Residue replacements in a nanobody designed against a Flavobacterium soyae OmpA family protein

An isoleucine on one strand of the target is the most distinctive residue of this site, since it offers the starting binder both a backbone to hydrogen-bond with and a hydrophobic side chain to rest against. The target is an OmpA family protein from Flavobacterium soyae, possibly a single domain of it, and the binder is a 120-residue nanobody. All structures and effects on binding described here come from computational prediction, not from laboratory measurement.

Target sequence: MTDIIKYLKNVKNTSVLVAGHSDNVGNRDLNIALAQKRADFSKNYLIKNGIEASRIVTESKGPDEPIGDNMTSEGKASNRRTVITIK

Starting binder sequence: QVQLQESGGGLVQAGGSLRLSCAASGRTDGIAAMAWFRQTPGKEREFVAAINWDLGIILYADSVKGRLTISRGNAKNTVSLQMNVLKPDDTAVYYCAAASARRPLDFEYWGQGTQVTVSS

Backbone model:
Amino acid sequence: MTDIIKYLKNVKNTSVLVAGHSDNVGNRDLNIALAQKRADFSKNYLIKNGIEASRIVTESKGPDEPIGDNMTSEGKASNRRTVITIK
Amino acid sequence: QVQLQESGGGLVQAGGSLRLSCAASGRTDGIAAMAWFRQTPGKEREFVAAINWDLGIILYADSVKGRLTISRGNAKNTVSLQMNVLKPDDTAVYYCAAASARRPLDFEYWGQGTQVTVSS
Repeated sequence: MTDIIKYLKNVKNTSVLVAGHSDNVGNRDLNIALAQKRADFSKNYLIKNGIEASRIVTESKGPDEPIGDNMTSEGKASNRRTVITIK
Repeated sequence: QVQLQESGGGLVQAGGSLRLSCAASGRTDGIAAMAWFRQTPGKEREFVAAINWDLGIILYADSVKGRLTISRGNAKNTVSLQMNVLKPDDTAVYYCAAASARRPLDFEYWGQGTQVTVSS
């Protein structure tokens, strides 16, 4: 992510949206909270690598936006992710 | 050490879709992340999307948000780039890149690229 951190630093004055996601296993409210913690972990990682905290906005999508098949272990693992978008 | 092979490029009409694939071979047990970059002649290489499965991070460039989706492929150390609603501006050579777990954010390995051409 050095090239990615360099990219983020070069697109100054933009917001960095950090969205946490989960699989669909268990209670939905707990998954929303876990996805938020996943987003917070990624935010802290970006800060450690020199991205200003004021640029970073976190959110939780919980289990609501799957990209993998929640019926498979590989799909569930793919859904447990953080998606970073530049605004 | 690590060889990357892109596939899936080609000619497509605007509004169409393509799916790119990249497979890593060689000493792949330490690969933690893969990414797509693209380049048009005379311009700097542009970041497109990255996935780091050790950190659980997916990152997209603003220019491709909502149209392109990076995901891990079915095989180990394979990634795909699903490209939807393609525009002539998406015409480029698409390069696959990979990072090891020791430097999970530093893309050290690169493929030779696959051409994507979007006609109007």

Residues are numbered sequentially along each chain, not by an antibody scheme. In the starting design, binder G56, I58 and Y60, in and just after the CDR2 loop, pair their backbone with target T82 and I84. Binder I57 and L59 lie against I84. In the CDR3 loop, binder L105, D106 and F107 meet the target's N-terminal segment.

Trial 1. When L105P is introduced, the complex is predicted to be about as tight as with the starting design. The CDR3 leucine contacts target M1, T2 and Y45 and forms a backbone hydrogen bond with D3, whereas proline only grazes target T2, D3 and K6. New packing of binder L55 against target M1 and binder L59 against target Y7 may compensate, as may the separation of binder D106 from the like charge of target D3. The replacement is not kept.

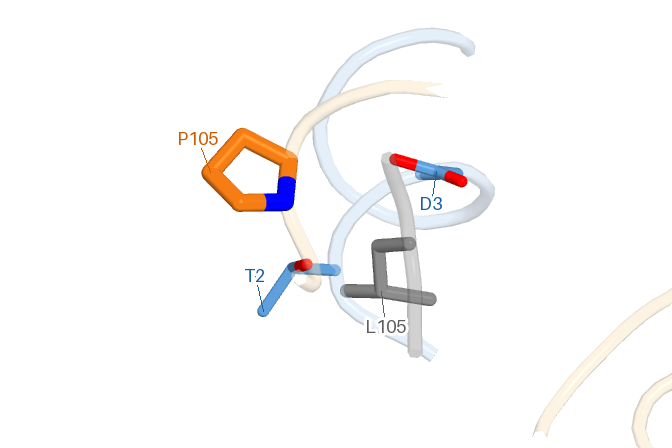
L105P near target T2 and D3, with the old binder laid onto the new pose, the old side chain in gray, the new one in orange and target residues in blue. Only one of the repeated predictions is pictured each time, with dashes for its possible hydrogen bonds; the discussion ignores those that don't recur across predictions.

Trial 2. It would seem that G56L leaves predicted affinity for the target higher. This CDR2 position forms a backbone hydrogen bond with target T82 as either glycine or leucine, so the contacts do not explain the gain. One possibility is that replacing a flexible glycine steadies the backbone where it joins the target strand. The G56L variant becomes the best design so far.

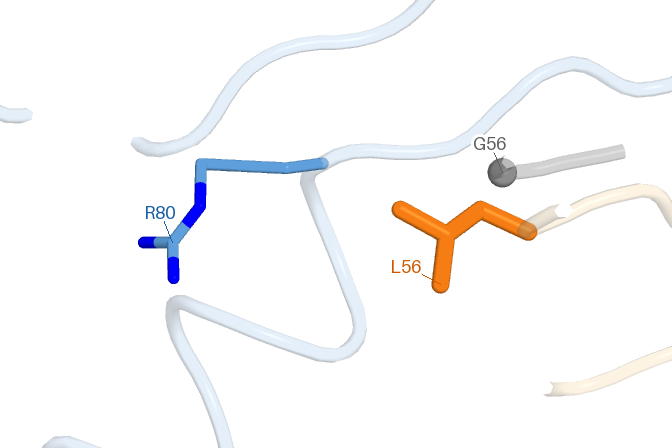
G56L beside target R80.

Trial 3. The I58V+F107G variant is assessed here, and its predicted binding is weaker than that of the best design so far. In that design, binder I58 pairs with the backbone of target T82 and I84 and touches V83, while binder F107 pairs with target T2 and rests on I4. With both side chains reduced, the binder cannot be placed with confidence. Lost hydrophobic surface is a plausible cause, but the effects of the two replacements cannot be separated.

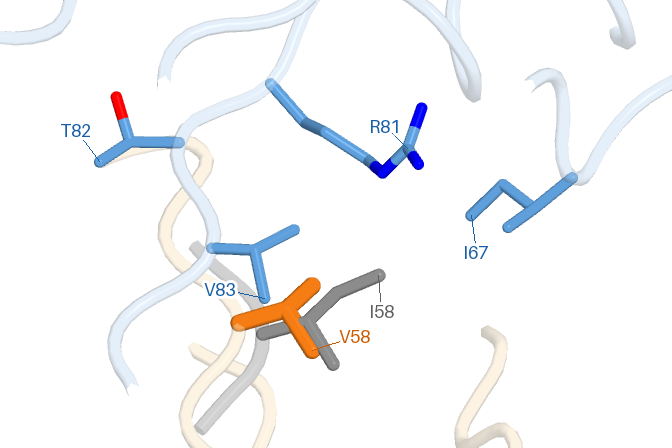
I58V with target I67, R81, T82 and V83.

Trial 4. With F107Q in place, the target is expected to be engaged less well than by the best design so far. The CDR3 phenylalanine lies against target I4 and shares a backbone hydrogen bond with T2, while the glutamine variant has no reliable bound arrangement. Glutamine could make the same backbone bond, which suggests that what it lacks is a nonpolar surface to cover I4.

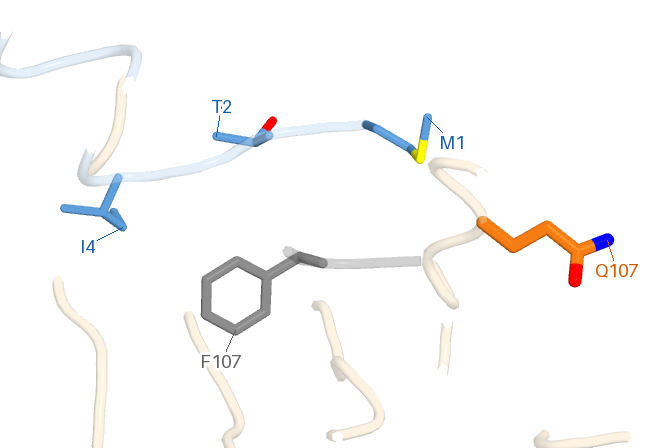
F107Q near target M1, T2 and I4, with the variant laid onto the earlier design's pose.

Trial 5. For the L56T variant, the prediction is that it binds the target worse. Binder L56 hydrogen-bonds through its backbone to target T82, but with threonine the docking becomes uncertain. Threonine is more polar than leucine and branches at the beta carbon, next to the backbone, and either property could unsettle this part of CDR2.

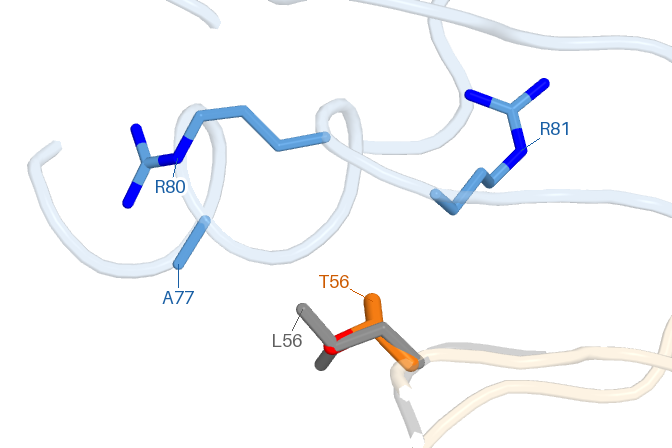
L56T with target A77, R80 and R81.

Trial 6. When L56I is introduced, the modelled complex is weaker. The pose is again too uncertain to show whether the backbone bond to target T82 survives. Isoleucine matches leucine in size and is similarly hydrophobic, but it shares the beta branch of threonine. Shape near the backbone is therefore a likelier difficulty than polarity.

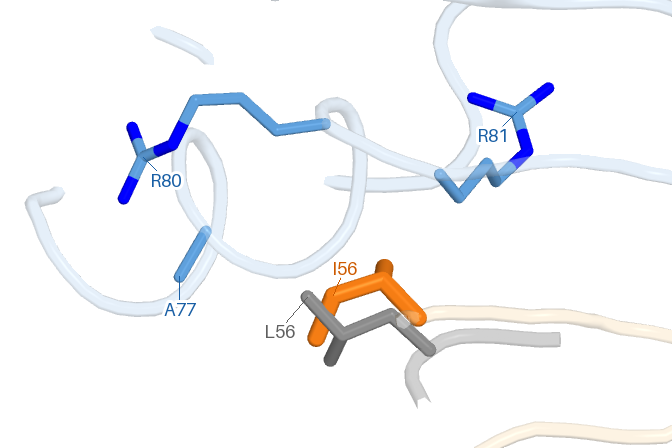
L56I with target A77, R80 and R81.

Trial 7. It would seem that L56P leaves computed affinity about where it was. Proline gives up the backbone hydrogen bond to target T82 and only brushes R80, R81 and T82. Its ring may restrain CDR2 enough to offset that loss, which would fit a position that mainly sets loop shape. The best design so far retains L56.

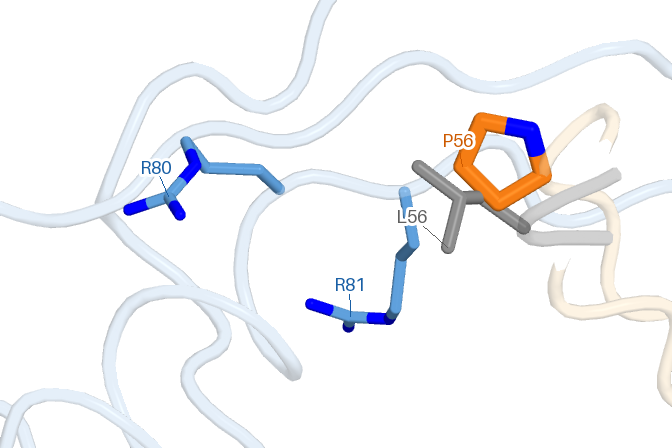
L56P beside target R80 and R81.

Trial 8. The variant assessed here is L56G+S100G, and its predicted binding falls below that of the best design so far. The restored glycine at 56 keeps the backbone bond to target T82, and CDR3 position 100 has no lasting target contact before or after. Binder F107 even gains a backbone hydrogen bond to target D3, so the contacts do not account for the decline. Added flexibility in either loop may be responsible.

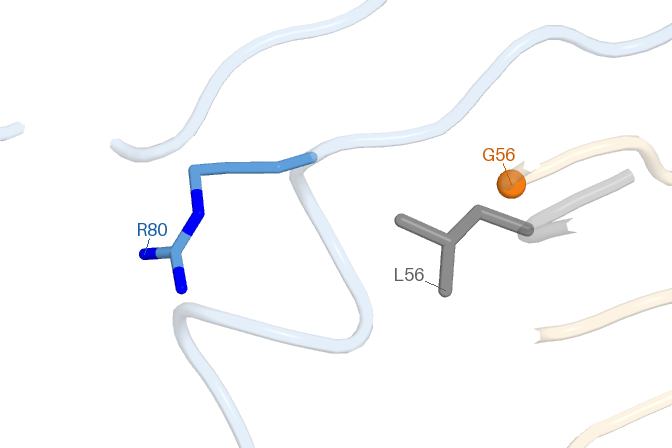
L56G beside target R80.

Trial 9. With E108R in place, the target is predicted to be engaged better than by the best design so far. Neither glutamate nor arginine at this CDR3 position holds a contact with the target, and the only change elsewhere is that binder L105 stops packing against target I4. The contacts thus leave the gain unexplained. The charge reversal might ease the approach of CDR3 to the acidic target D3, or alter the loop's own conformation. E108R is carried forward with G56L.

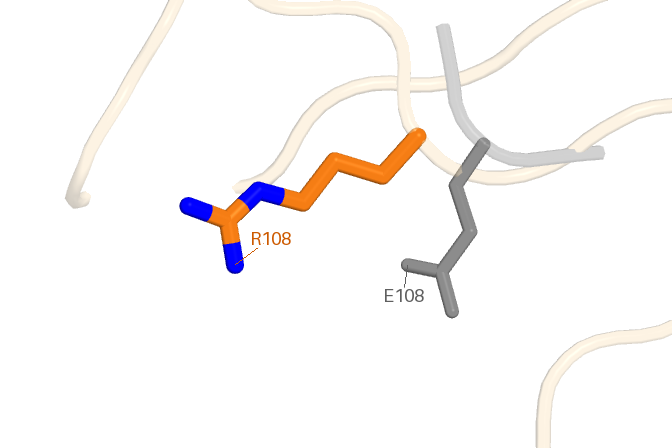
E108R, with no target residue close enough to be drawn.

Trial 10. For the L105Q variant, the prediction is that it binds the target far worse. In the best design so far, binder L105 forms a backbone hydrogen bond with target I4 and sits against I5, a different seat from the one it has in the starting design. With glutamine, no dependable pose emerges. A polar amide is probably a poor partner for the hydrocarbon side chain of I5.

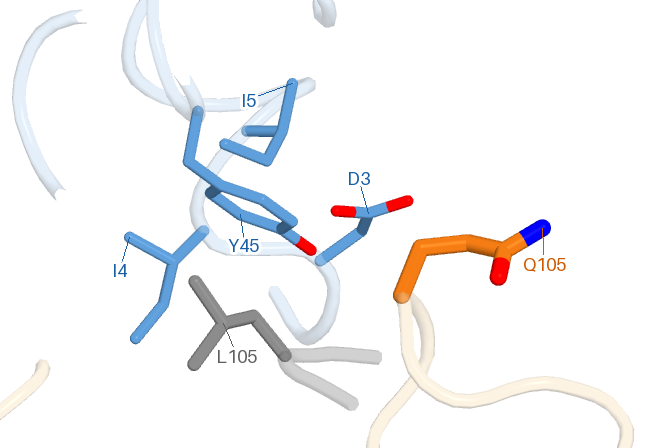
L105Q near target D3, I4, I5 and Y45, with the variant laid onto the earlier design's pose.

Trial 11. When I57F is introduced, the complex is computed to be much weaker. The CDR2 isoleucine leans on target I84, and the phenylalanine variant cannot be confidently positioned. Both residues are hydrophobic, so shape is the likely cause: a broad, rigid ring may not fit beside I84 while the neighboring backbone stays paired with the target strand.

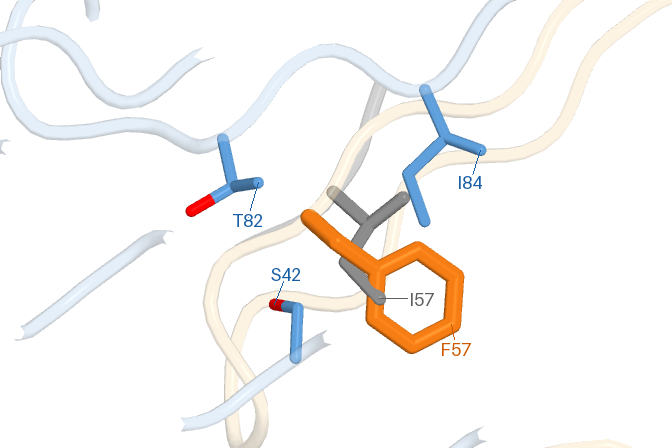
I57F with target S42, T82 and I84.

Trial 12. It would seem that R103K leaves predicted affinity essentially unchanged. This CDR3 position makes no persistent contact with the target as arginine or as lysine, and the positive charge is conserved. Little changes at the interface, and the replacement is not adopted.

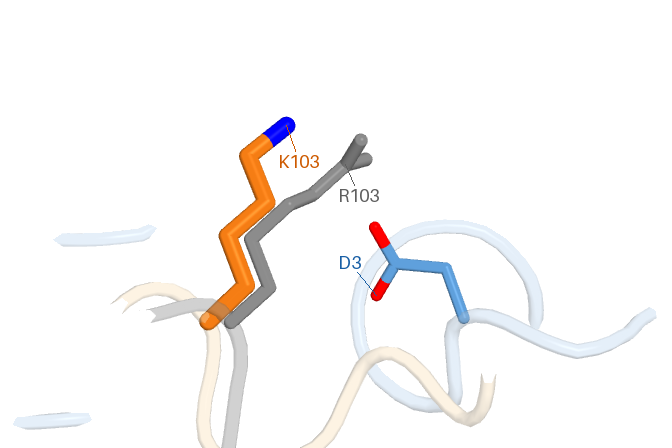
R103K with target D3.

Trial 13. The I57M+R103D variant is assessed here, and its modelled binding is stronger than that of the best design so far. Methionine keeps the contact that isoleucine makes with target I84 and also reaches S42 and Y45 on a target helix, plausibly because its chain is long, unbranched and flexible. Position 103 still has no steady target contact, and binder K65 loses a hydrogen bond to target T85. The wider packing is a possible explanation, but neither replacement is tested alone. Both are carried forward.

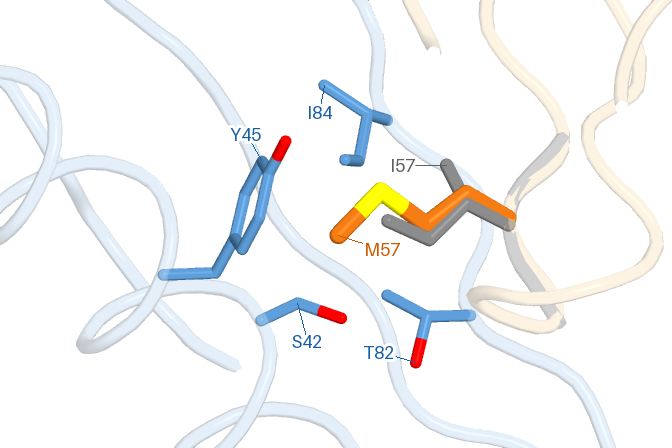
I57M with target S42, Y45, T82 and I84.

Trial 14. With R102A+P104L in place, predicted engagement of the target is worse than for the best design so far. CDR3 position 102 has no stable target contact in either form. At 104, leucine packs against target Y45, which proline only skims. The added contact may be outweighed by the loss of proline's rigidity or of the arginine, and this trial cannot distinguish the two.

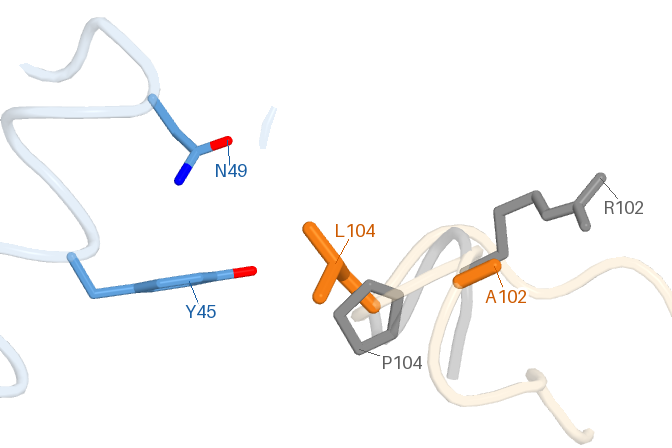
R102A+P104L with target Y45 and N49.

Trial 15. For P104L alone, the prediction is that the variant binds the target worse. Leucine again rests on target Y45, and binder F47 gains contact with target Y7. However, binder L105 leaves target I5, binder D106 no longer packs against target D3, and binder F107 loses its backbone bond to target T2. Proline may therefore help shape CDR3 so that the following residues line up with the target's N-terminus.

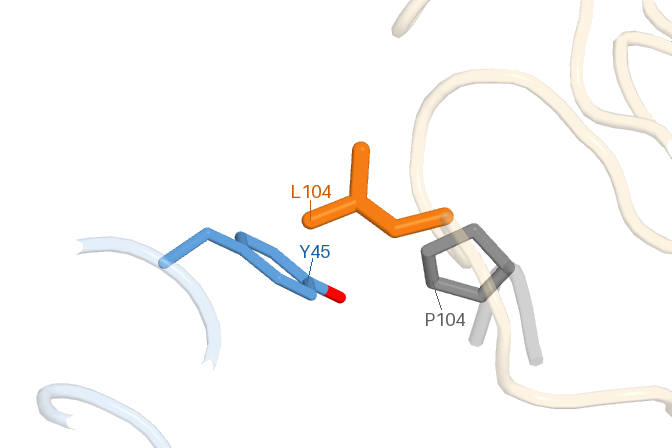
P104L beside target Y45.

Trial 16. When L56G+L105V is introduced, the predicted complex is far weaker. Glycine retains the backbone bond to target T82, but valine exchanges leucine's bond to target I4 and packing on I5 for a contact with T2. The pose shifts: binder F47 moves from target I4 and I86 to Y7, and binder Y60 loses its backbone bond to target I86. Both parts of the interface are disturbed, although this pair alone does not show which replacement is responsible.

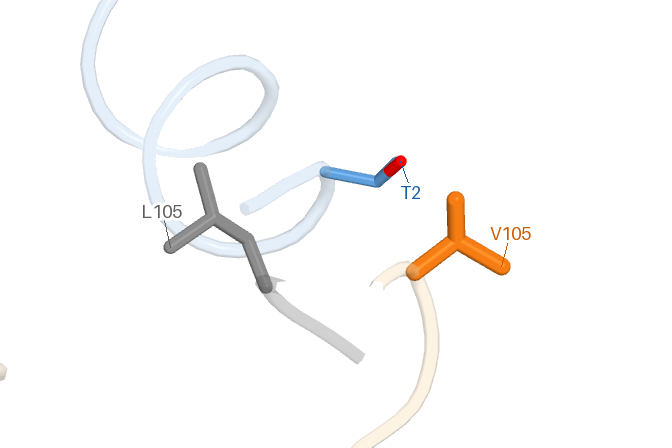
L105V near target T2, with the old binder laid onto the new pose.

Trial 17. It would seem that D29S+P104L leaves computed affinity lower. Position 29, in CDR1, has no sustained contact with the target as either residue, and here leucine at 104 makes only glancing contact with target Y45, as proline does. These contacts do not explain the result. The decline is shared by every variant carrying P104L, whether or not the leucine settles on Y45, which points toward the loss of proline as a common cause.

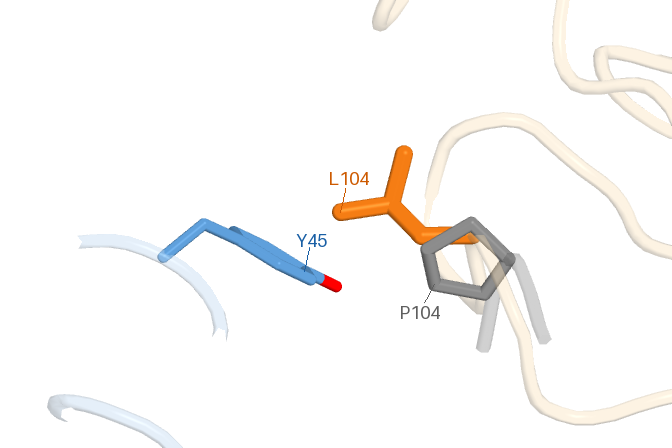
P104L with target Y45.

Trial 18. The variant assessed here is L105V, and its predicted binding is far weaker than that of the best design so far. Valine touches target D3 instead of pairing with I4 and packing against I5. Binder F47 and Y60 lose their hold on target I86, and binder D62 moves its packing from target T85 to I86, while binder A50 gains contact with target I4. L105V thus suffices for a large loss without L56G, perhaps because the shorter, beta-branched residue cannot occupy leucine's seat.

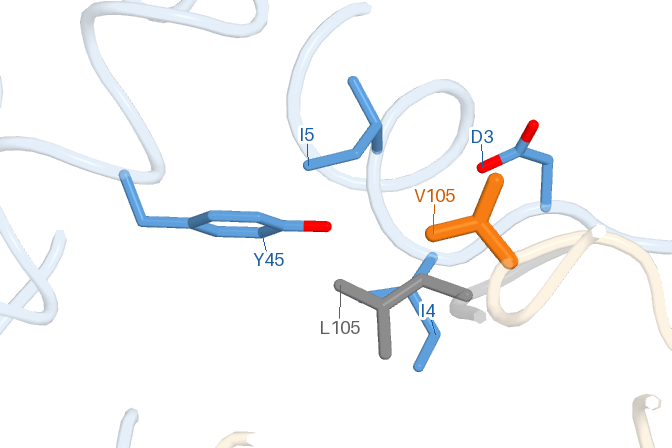
L105V with target D3, I4, I5 and Y45.

The best design overall is that of trial 13, which carries G56L+I57M+R103D+E108R. It is predicted to bind far better than the starting design, and its interface is modelled with confidence.

Final binder sequence: QVQLQESGGGLVQAGGSLRLSCAASGRTDGIAAMAWFRQTPGKEREFVAAINWDLLMILYADSVKGRLTISRGNAKNTVSLQMNVLKPDDTAVYYCAAASARDPLDFRYWGQGTQVTVSS

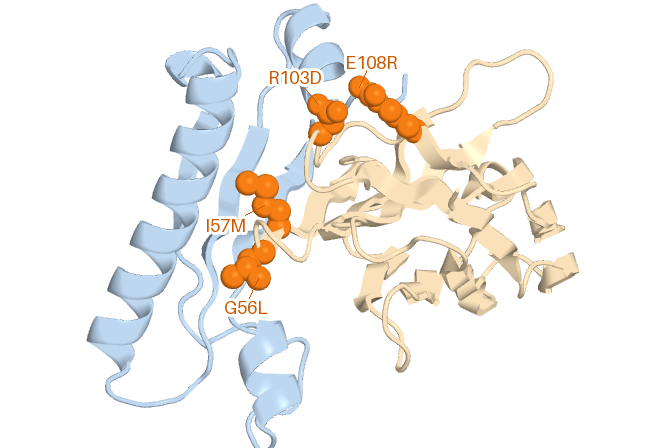
The whole final complex, with the target in pale blue, the binder in pale orange and the side chains that differ from the start as orange spheres.

The predictions favor a binder that pairs its backbone with two stretches of this target and covers the adjacent hydrophobic side chains. Along the target strand, binder L56, I58, Y60 and D62 hydrogen-bond with T82, I84 and I86, and D62 adds a salt bridge to target K87. At the target's N-terminus, binder L105 and F107 pair with I4 and T2 and pack against I5 and I4, respectively. Binder F47 links the two regions by touching target I4 and I86.

At binder position 56, the predictions favor leucine or proline over glycine and the beta-branched threonine and isoleucine. Position 57 suits a nonaromatic hydrophobic residue, with methionine spanning target I84, S42 and Y45, while phenylalanine is strongly disfavored. In CDR3, the favored residues are proline at 104, leucine at 105 and phenylalanine at 107. Proline is tolerated at 105 in the starting design, but once leucine sits against target I5, glutamine or valine there carries a large predicted cost. Leucine at 104, glutamine at 107 and shrinking 58 and 107 together are also best avoided. Arginine at 108 is favored despite having no steady target contact, whereas aspartate at 103 is supported only in combination with M57.